The target is the periplasmic component of an ABC-type amino acid transport/signal transduction system from Pseudoalteromonas, or possibly one domain of it. Its site combines a strand edge, a largely hydrophobic surface of helices and strands, and a patch rich in tyrosine and arginine.

Target sequence: MSNQRADALLNQGHVDIALNYSGILIAGIYRSQSVVSYENVVVSLKKSNFTINSIYDLATKSVLAFQNAPAYLPKEFGHNLENLRGYKEVFNQQAQIHHLMAGWVDTIILDRRIFLHYLKEYQKTNATKDFVIHAIFPPAARPAYFNNDLLRQQFDKGLANIIQSGEYRTIMLNLDKQYTQRDFTRF

Starting minibinder, 66 residues: MEEEKEIESIFKKISEKIQDFLAKLPGKEELLVKFDKKNQTIRITFESEETEKKYKKEIKKFFKSL

Backbone model:
Amino acid sequence: MSNQRADALLNQGHVDIALNYSGILIAGIYRSQSVVSYENVVVSLKKSNFTINSIYDLATKSVLAFQNAPAYLPKEFGHNLENLRGYKEVFNQQAQIHHLMAGWVDTIILDRRIFLHYLKEYQKTNATKDFVIHAIFPPAARPAYFNNDLLRQQFDKGLANIIQSGEYRTIMLNLDKQYTQRDFTRF
Amino acid sequence: MEEEKEIESIFKKISEKIQDFLAKLPGKEELLVKFDKKNQTIRITFESEETEKKYKKEIKKFFKSL
Repeated sequence: MSNQRADALLNQGHVDIALNYSGILIAGIYRSQSVVSYENVVVSLKKSNFTINSIYDLATKSVLAFQNAPAYLPKEFGHNLENLRGYKEVFNQQAQIHHLMAGWVDTIILDRRIFLHYLKEYQKTNATKDFVIHAIFPPAARPAYFNNDLLRQQFDKGLANIIQSGEYRTIMLNLDKQYTQRDFTRF
Repeated sequence: MEEEKEIESIFKKISEKIQDFLAKLPGKEELLVKFDKKNQTIRITFESEETEKKYKKEIKKFFKSL
């Protein structure tokens, strides 16, 4: 997928909002507040006793990441994939917790909040091993880009309203209940 | 992936709030929010072209009056 396609569609008026915009603001394009901010982390078992302070410390370790992680992480991560002992991605993020706890991978990479959510689900039926969270990635804001400032203003008001009402928190907690029954076998 | 699902749900909930704001306008029709995951874009439309033109014009008049 190309950022150029979203930019062109928004600039030409074929769509009202682009989430994957180039970030260069021109006349008639308006940036919203961040829809959500993600903090991607590396998680390992405490017994592994890894020192992970940067992307380069992942060398010779196996990594199970979320789907398309290189597109959402610093370019340096994607440029260093060949230096990993193994690199795989999974759509079903509950499986990341299962693989880590089984010791099938050295590390997993996903958002901190998503990790804690699936860890809590895992703990309902499984004993957990101690783990370490390595916060080596910068925060990832997700603003949206509009070609109509009225619509952008209404979006920002709507976002503030659902944050104040608690609806935002509910959305962030409830999205993935359908994945709790998926196959978690080693792949 | 989880991020795409969360973002889509946020936009759908916000569109409900925007609909409440617009519900006072003549010709009440629902906003349709179409999320294109491939292009990472959103299109907001009305059920009819006539209603879409009417609402956009009234919104522009409102902002010009400020």

The binder's first helix lies across the site, while its second strand pairs with the target's strand edge. All structures and outcomes here are computed, not measured. Each design is made from the best one so far, the parent, and swaps always refer to the binder.

The first design combines E2L, F21K, Q40I and I44T, and is predicted to impair binding. In the parent, Glu2 hydrogen-bonds to target Tyr118, Phe21 rests on target Gln154, and Gln40 and Ile44 pair with the target's backbone. Leucine cannot make Glu2's side-chain bond, but the variant has no reliable pose, and no one swap can be blamed.

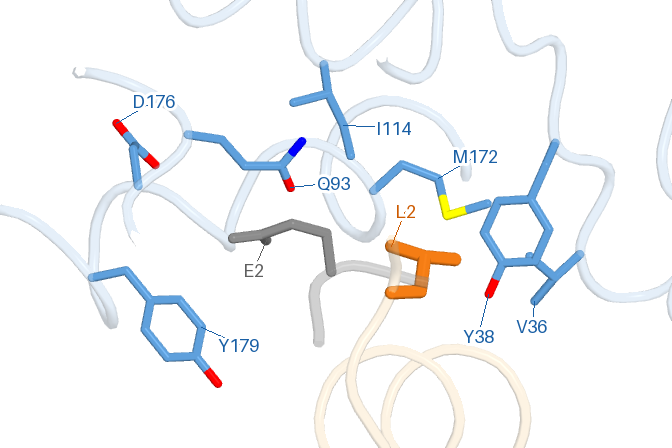
E2L near target Gln93 and Ile114, with the old side chain gray, the new one orange and target residues blue. These views use one predicted model apiece and draw its polar contacts as dashes; a bond that most other predictions lack is treated as absent in the text.

With E2N, E6P, K13L and F62H, predicted binding is about level with the parent, which stays. Asn2 hydrogen-bonds to target Asn40, Gln93 and the Asp111 backbone. Further along the helix, Pro6 and Leu13 give up salt bridges to target Arg113 and Glu167, while binder His62 makes no lasting contact. Gains and losses may cancel.

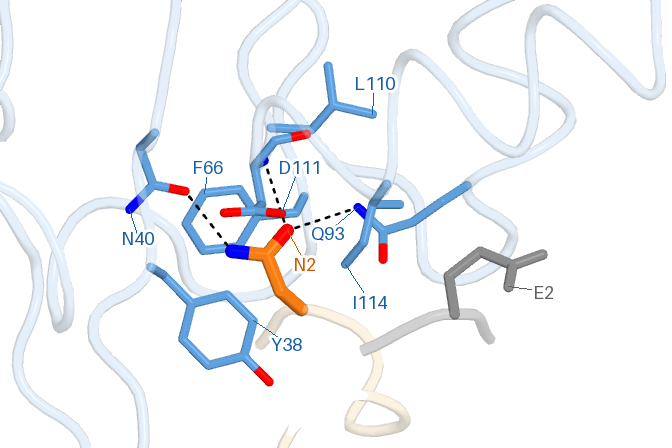
E2N among target Asn40, Gln93 and Asp111, with the old binder overlaid on the new pose.

The binder carrying K5L and Q40M is expected to underperform the parent. Lys5 only grazes target Leu175 and Gln178, and Gln40 pairs with the target's Leu19 backbone while touching Asn20. Methionine could in principle keep that pairing, so these contacts don't explain why the pose becomes uncertain.

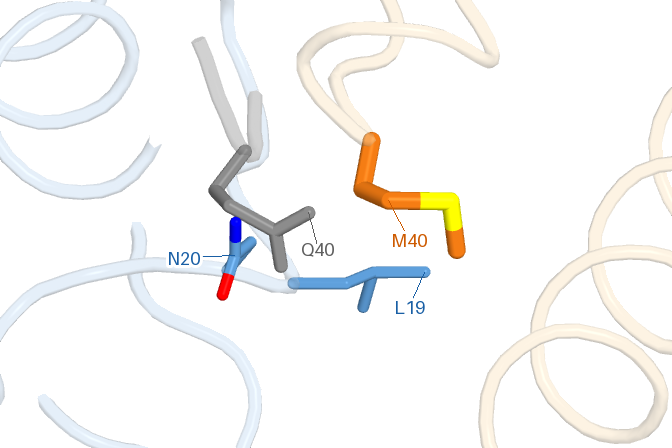
Q40M beside target Leu19 and Asn20.

Modeled on its own, R43Y appears to weaken binding. Arg43, on the binder's second strand, forms a salt bridge with target Asp16. Neutral tyrosine cannot replace that charge pairing, which may be why no dependable pose emerges.

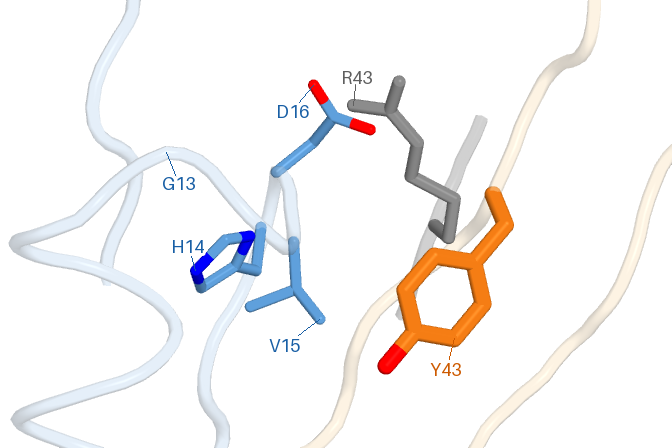
R43Y near target His14 and Asp16, overlaid on the parent's pose.

For I14M, K17N, K38L and R43N, the prediction is a looser binder. The parent's Ile14 nestles against target Phe155, Leu159 and Ile162, while Lys17 and Arg43 pair with target Glu167 and Asp16. Removing those positive charges plausibly hurts, though the swaps aren't separated and the new contacts are uncertain.

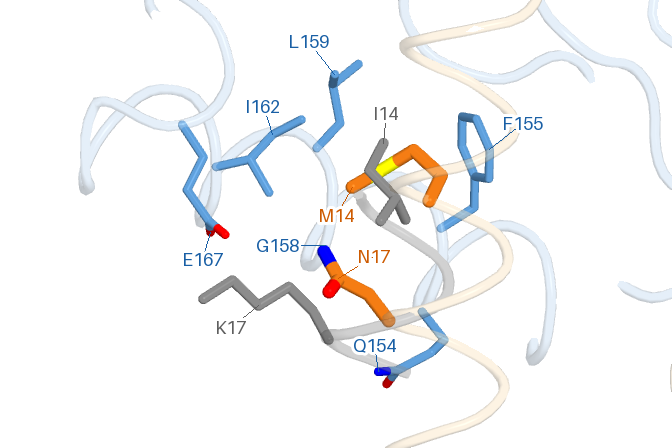
I14M and K17N near target Phe155, Ile162 and Glu167.

A design carrying E3V, K5V, E6Y and I14D falls short of the parent in predicted binding. Binder Glu3 and Glu6 had salt bridges to target Arg142 and Arg113, and Asp14 puts a charge where isoleucine met a hydrophobic surface. Any of these could be costly, but there is no trustworthy pose to check.

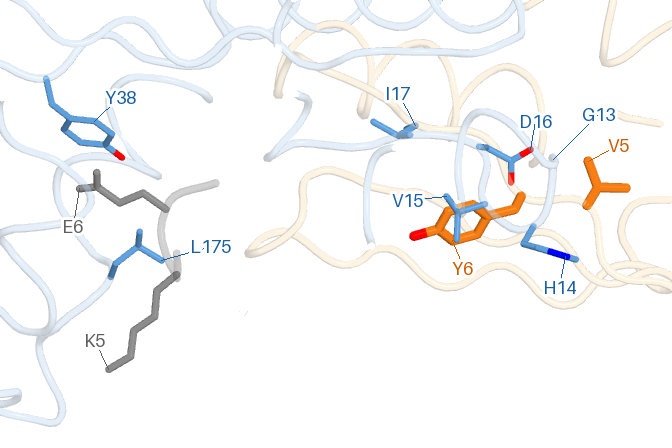
E6Y and K5V overlaid on the parent's pose, with target Asp16, Tyr38 and Leu175 among the residues drawn.

Next come M1Y, I10F, K17R and I42F, which appear to impair binding in the model. The parent's Ile10 fits against target Val35, Tyr168 and Ile171, and its Ile42 against target Ile17. Aromatic rings may crowd those spots, although the variant can't be placed well enough to tell.

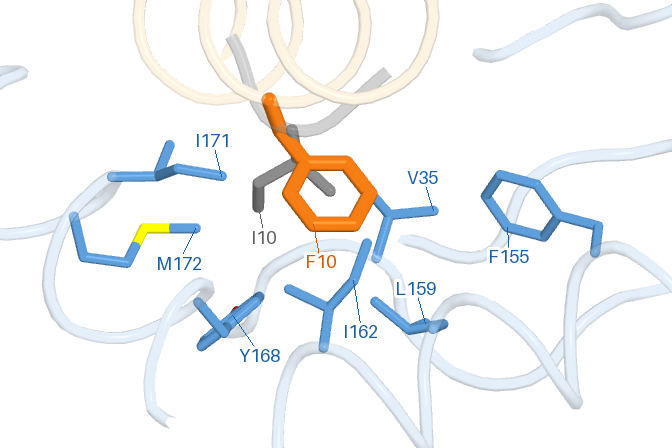
I10F among target Val35, Tyr168 and Ile171.

With K5E, E6F, I10E and N39Q, the binder is computed to be looser than the parent. Phe6 cannot keep the salt bridge to target Arg113, Glu10 brings charge to a hydrophobic contact, and Gln39 lengthens a loop residue that hydrogen-bonded to target Arg5. Without a settled pose, these remain suspects.

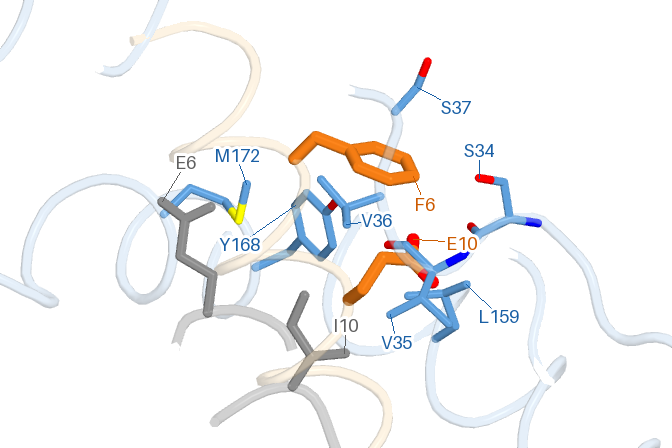
E6F and I10E near target Val35, Tyr168 and Met172, overlaid on the parent's pose.

The binder carrying M1I and K38I is predicted to underperform the parent. Met1 lies against target Phe66 and Tyr72, whereas the binder's loop residue Lys38 has no regular partner. Branched isoleucine might suit those rings less than flexible methionine, but the pose is too uncertain to say.

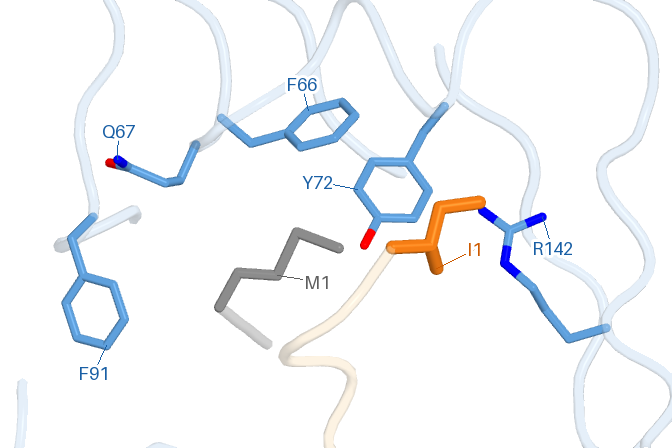
M1I near target Phe66 and Tyr72, overlaid on the parent's pose.

Modeled together, E2D, K13L, K60L and K64G appear to enhance binding greatly, and this becomes the parent. On the second helix, Lys60 had no stable contact, but Leu60 packs against target Leu150, Leu151 and Gln154. Gly64 just brushes the target nearby, perhaps allowing a closer approach. The pose shifts, Asp2 loses the bond to target Tyr118, and Leu13 keeps its packing without the salt bridge. New hydrophobic burial is an attractive explanation, though no swap is isolated.

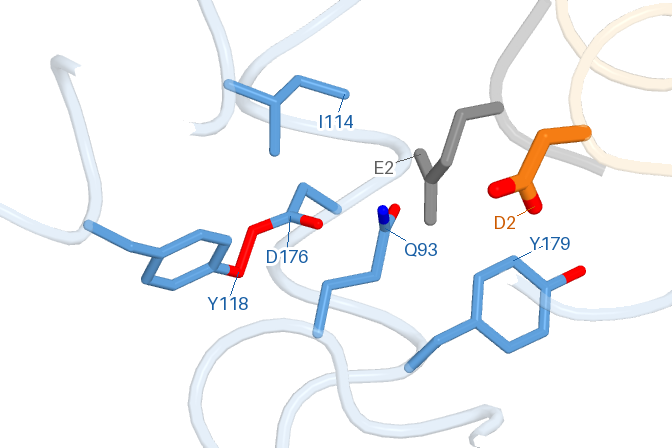
E2D near target Gln93, Tyr118 and Tyr179.

With I7T alone, the binder is predicted to be tighter, and the swap is kept. In the first helix, Ile7 leaned on target Arg142. Thr7 still does, and adds a hydrogen bond to target Tyr38, so a small hydroxyl side chain seems to suit this polar spot. Nearby, binder Met1 regains target Phe66 and Tyr72, while binder Glu3 loses some contacts.

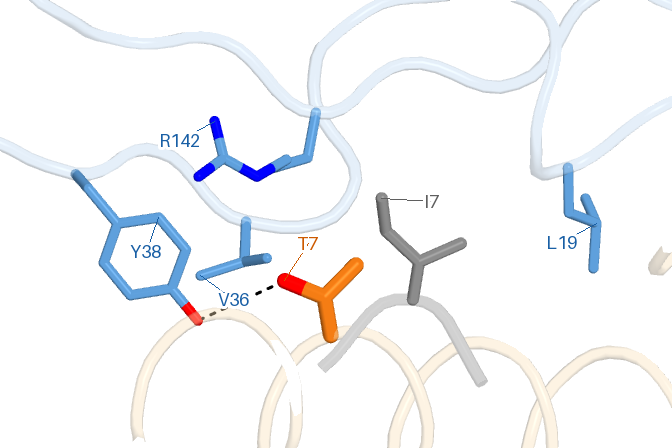
I7T beside target Tyr38 and Arg142.

The design carrying M1N and F11Y outperforms the parent in computed binding and replaces it. Asn1 keeps methionine's contacts with target Phe66 and Tyr72 and adds a hydrogen bond to the Gln67 backbone. Tyr11 retains the ring packing on target Leu19 and Val35 while bonding to the backbone of Leu19 and Pro143. Each swap adds polar contact without sacrificing packing, and either could be responsible.

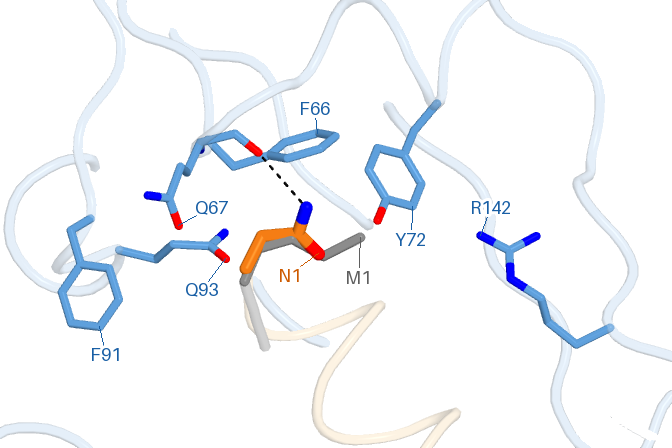
M1N beside target Phe66, Gln67 and Tyr72.

Modeling E6Q, Y11F, Q40Y and I42L suggests binding is essentially unaffected, so the parent stays. Gln6 loses the salt bridge to target Arg113 but keeps its bond to Tyr38 and gains one to the Met172 backbone. Phe11 still packs, though without the hydroxyl's bonds. Binder Tyr40 and Leu42 preserve the strand pairing, as backbone interactions often allow.

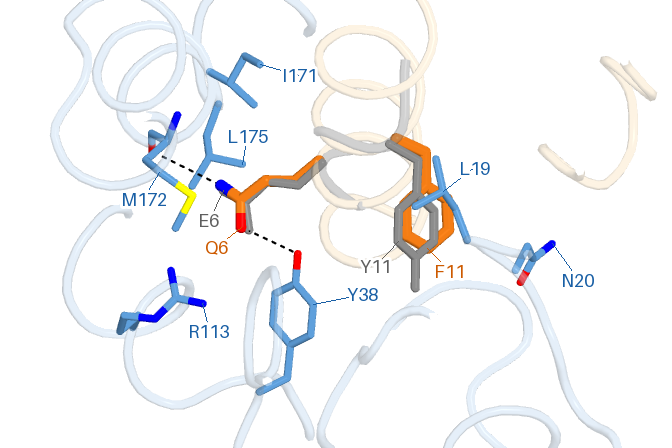
E6Q and Y11F with target Leu19, Tyr38, Arg113 and Met172.

For T7W and T45K, the expected result is a looser binder. Trp7 spreads over target Leu19, Val35 and Val36 but loses the bond to Tyr38. Binder Tyr11 also loses its bond to target Leu19 and its contact with Val35, suggesting the rings compete for room. On the strand, Lys45 drops threonine's hydrogen bond to target His14, which may contribute.

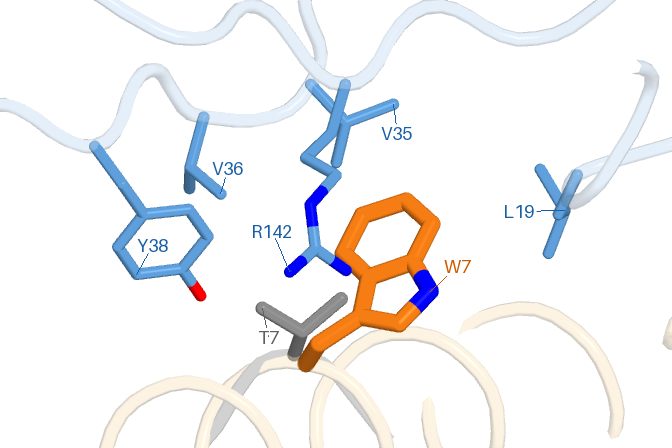
T7W among target Leu19, Val35, Tyr38 and Arg142.

Carrying just Y11N, the binder is predicted to fall far below the parent. Asn11 touches only target Leu19, giving up the backbone bonds and the packing on Val35 and Arg142. Since phenylalanine was tolerated here alongside other swaps, the ring's bulk probably matters more than its hydroxyl.

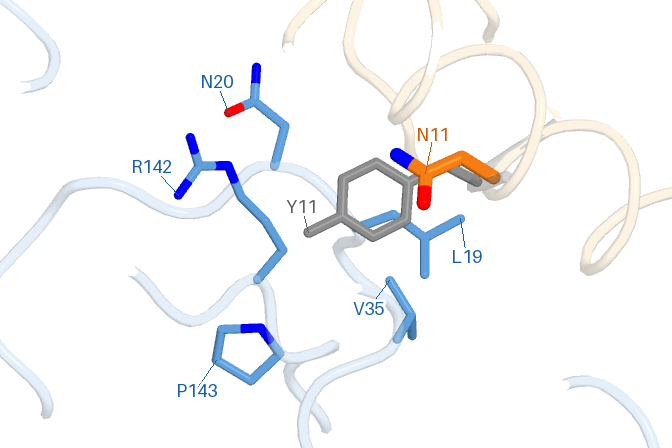
Y11N near target Leu19, Val35 and Pro143.

When E6K and S15D are modeled, binding appears severely impaired. Lys6 retains contact with target Met172 but loses the Tyr38 hydrogen bond and Arg113 salt bridge, and contacts at the binder's N-terminus rearrange. Ser15 only skimmed target Leu19, and Asp15 has no steady partner. Charge reversal near the arginine is a likely cause, given that neutral proline and glutamine were tolerated in other combinations, but Asp15 isn't cleared.

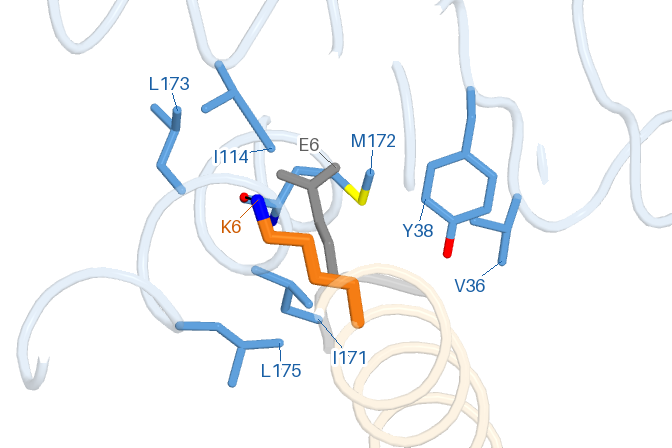
E6K near target Tyr38, Met172 and Leu175.

With N1D, E3N, T7I and K38E, the prediction is a much looser binder. Asp1 lets go of target Phe66, Gln67 and Tyr72, Asn3 loses the salt bridge to target Arg142, and Ile7 cannot hydrogen-bond to target Tyr38. Binder Glu38 hardly reaches the target. T7I undoes an earlier gain, but its share of this drop is unknown.

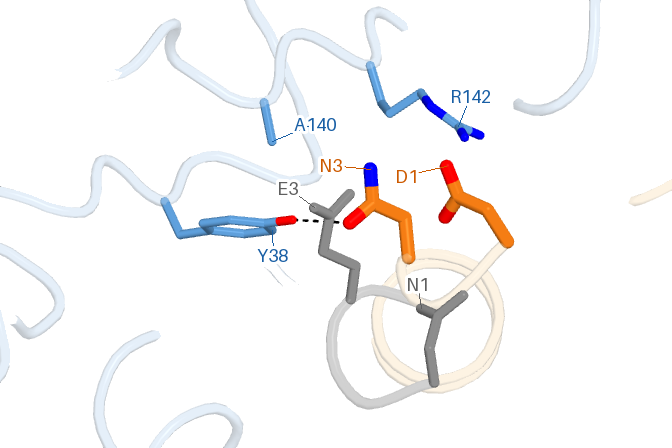
E3N and N1D with target Tyr38 and Arg142, the old binder overlaid on the new pose.

The binder carrying K17F is expected to underperform the parent by a wide margin. Lys17, in the first helix, lies against target Ile162 and forms a salt bridge with Glu167. Phenylalanine offers hydrophobic surface without charge and yields no convincing pose, suggesting that the salt bridge matters or the ring doesn't fit.

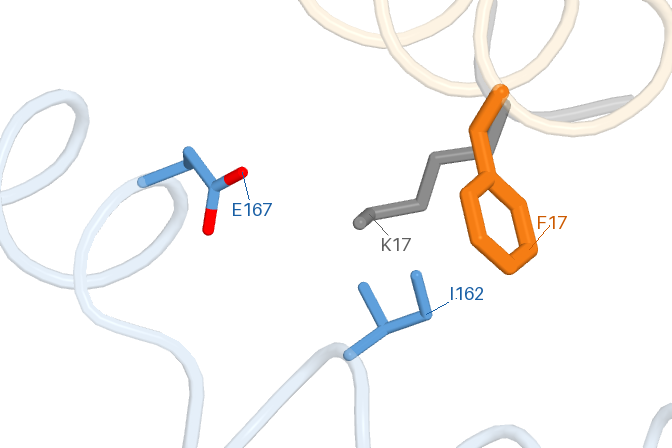
K17F near target Ile162 and Glu167, overlaid on the parent's pose.

The best design is therefore the one carrying M1N, E2D, I7T, F11Y, K13L, K60L and K64G. It is predicted to bind far better than the start, with a confidently modeled interface.

Final sequence: NDEEKETESIYKLISEKIQDFLAKLPGKEELLVKFDKKNQTIRITFESEETEKKYKKEILKFFGSL

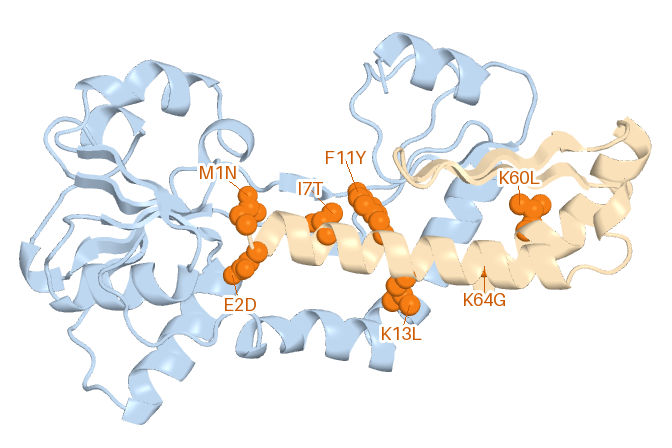
The final complex, with the target pale blue, the binder pale orange and side chains that differ from the start as orange spheres.

For this target, the predictions favor a first helix that begins polar and acidic, then turns hydrophobic. Binder Asn1 and Asp2 supply hydrogen bonds, Glu3 and Glu6 meet target Arg142 and Arg113, and a small hydroxyl at position 7 reaches target Tyr38. Binder Ile10, Leu13 and Ile14 cover the hydrophobic surface, with an aromatic ring at 11 and lysine at 17 facing target Glu167. Binder residues 40 to 44 pair with the target's strand edge, with Arg43 opposite target Asp16, while binder Leu60 and Phe63 pack around target Leu151.

Single swaps give the clearest support for binder Thr7, Tyr11, Lys17 and Arg43, so avoid shrinking the ring at 11 or trading those positive charges for aromatics. More tentatively, since the evidence comes from combined swaps, the predictions disfavor positive charge at 6, a bulky ring at 7, and acids at 1, 10 or 14.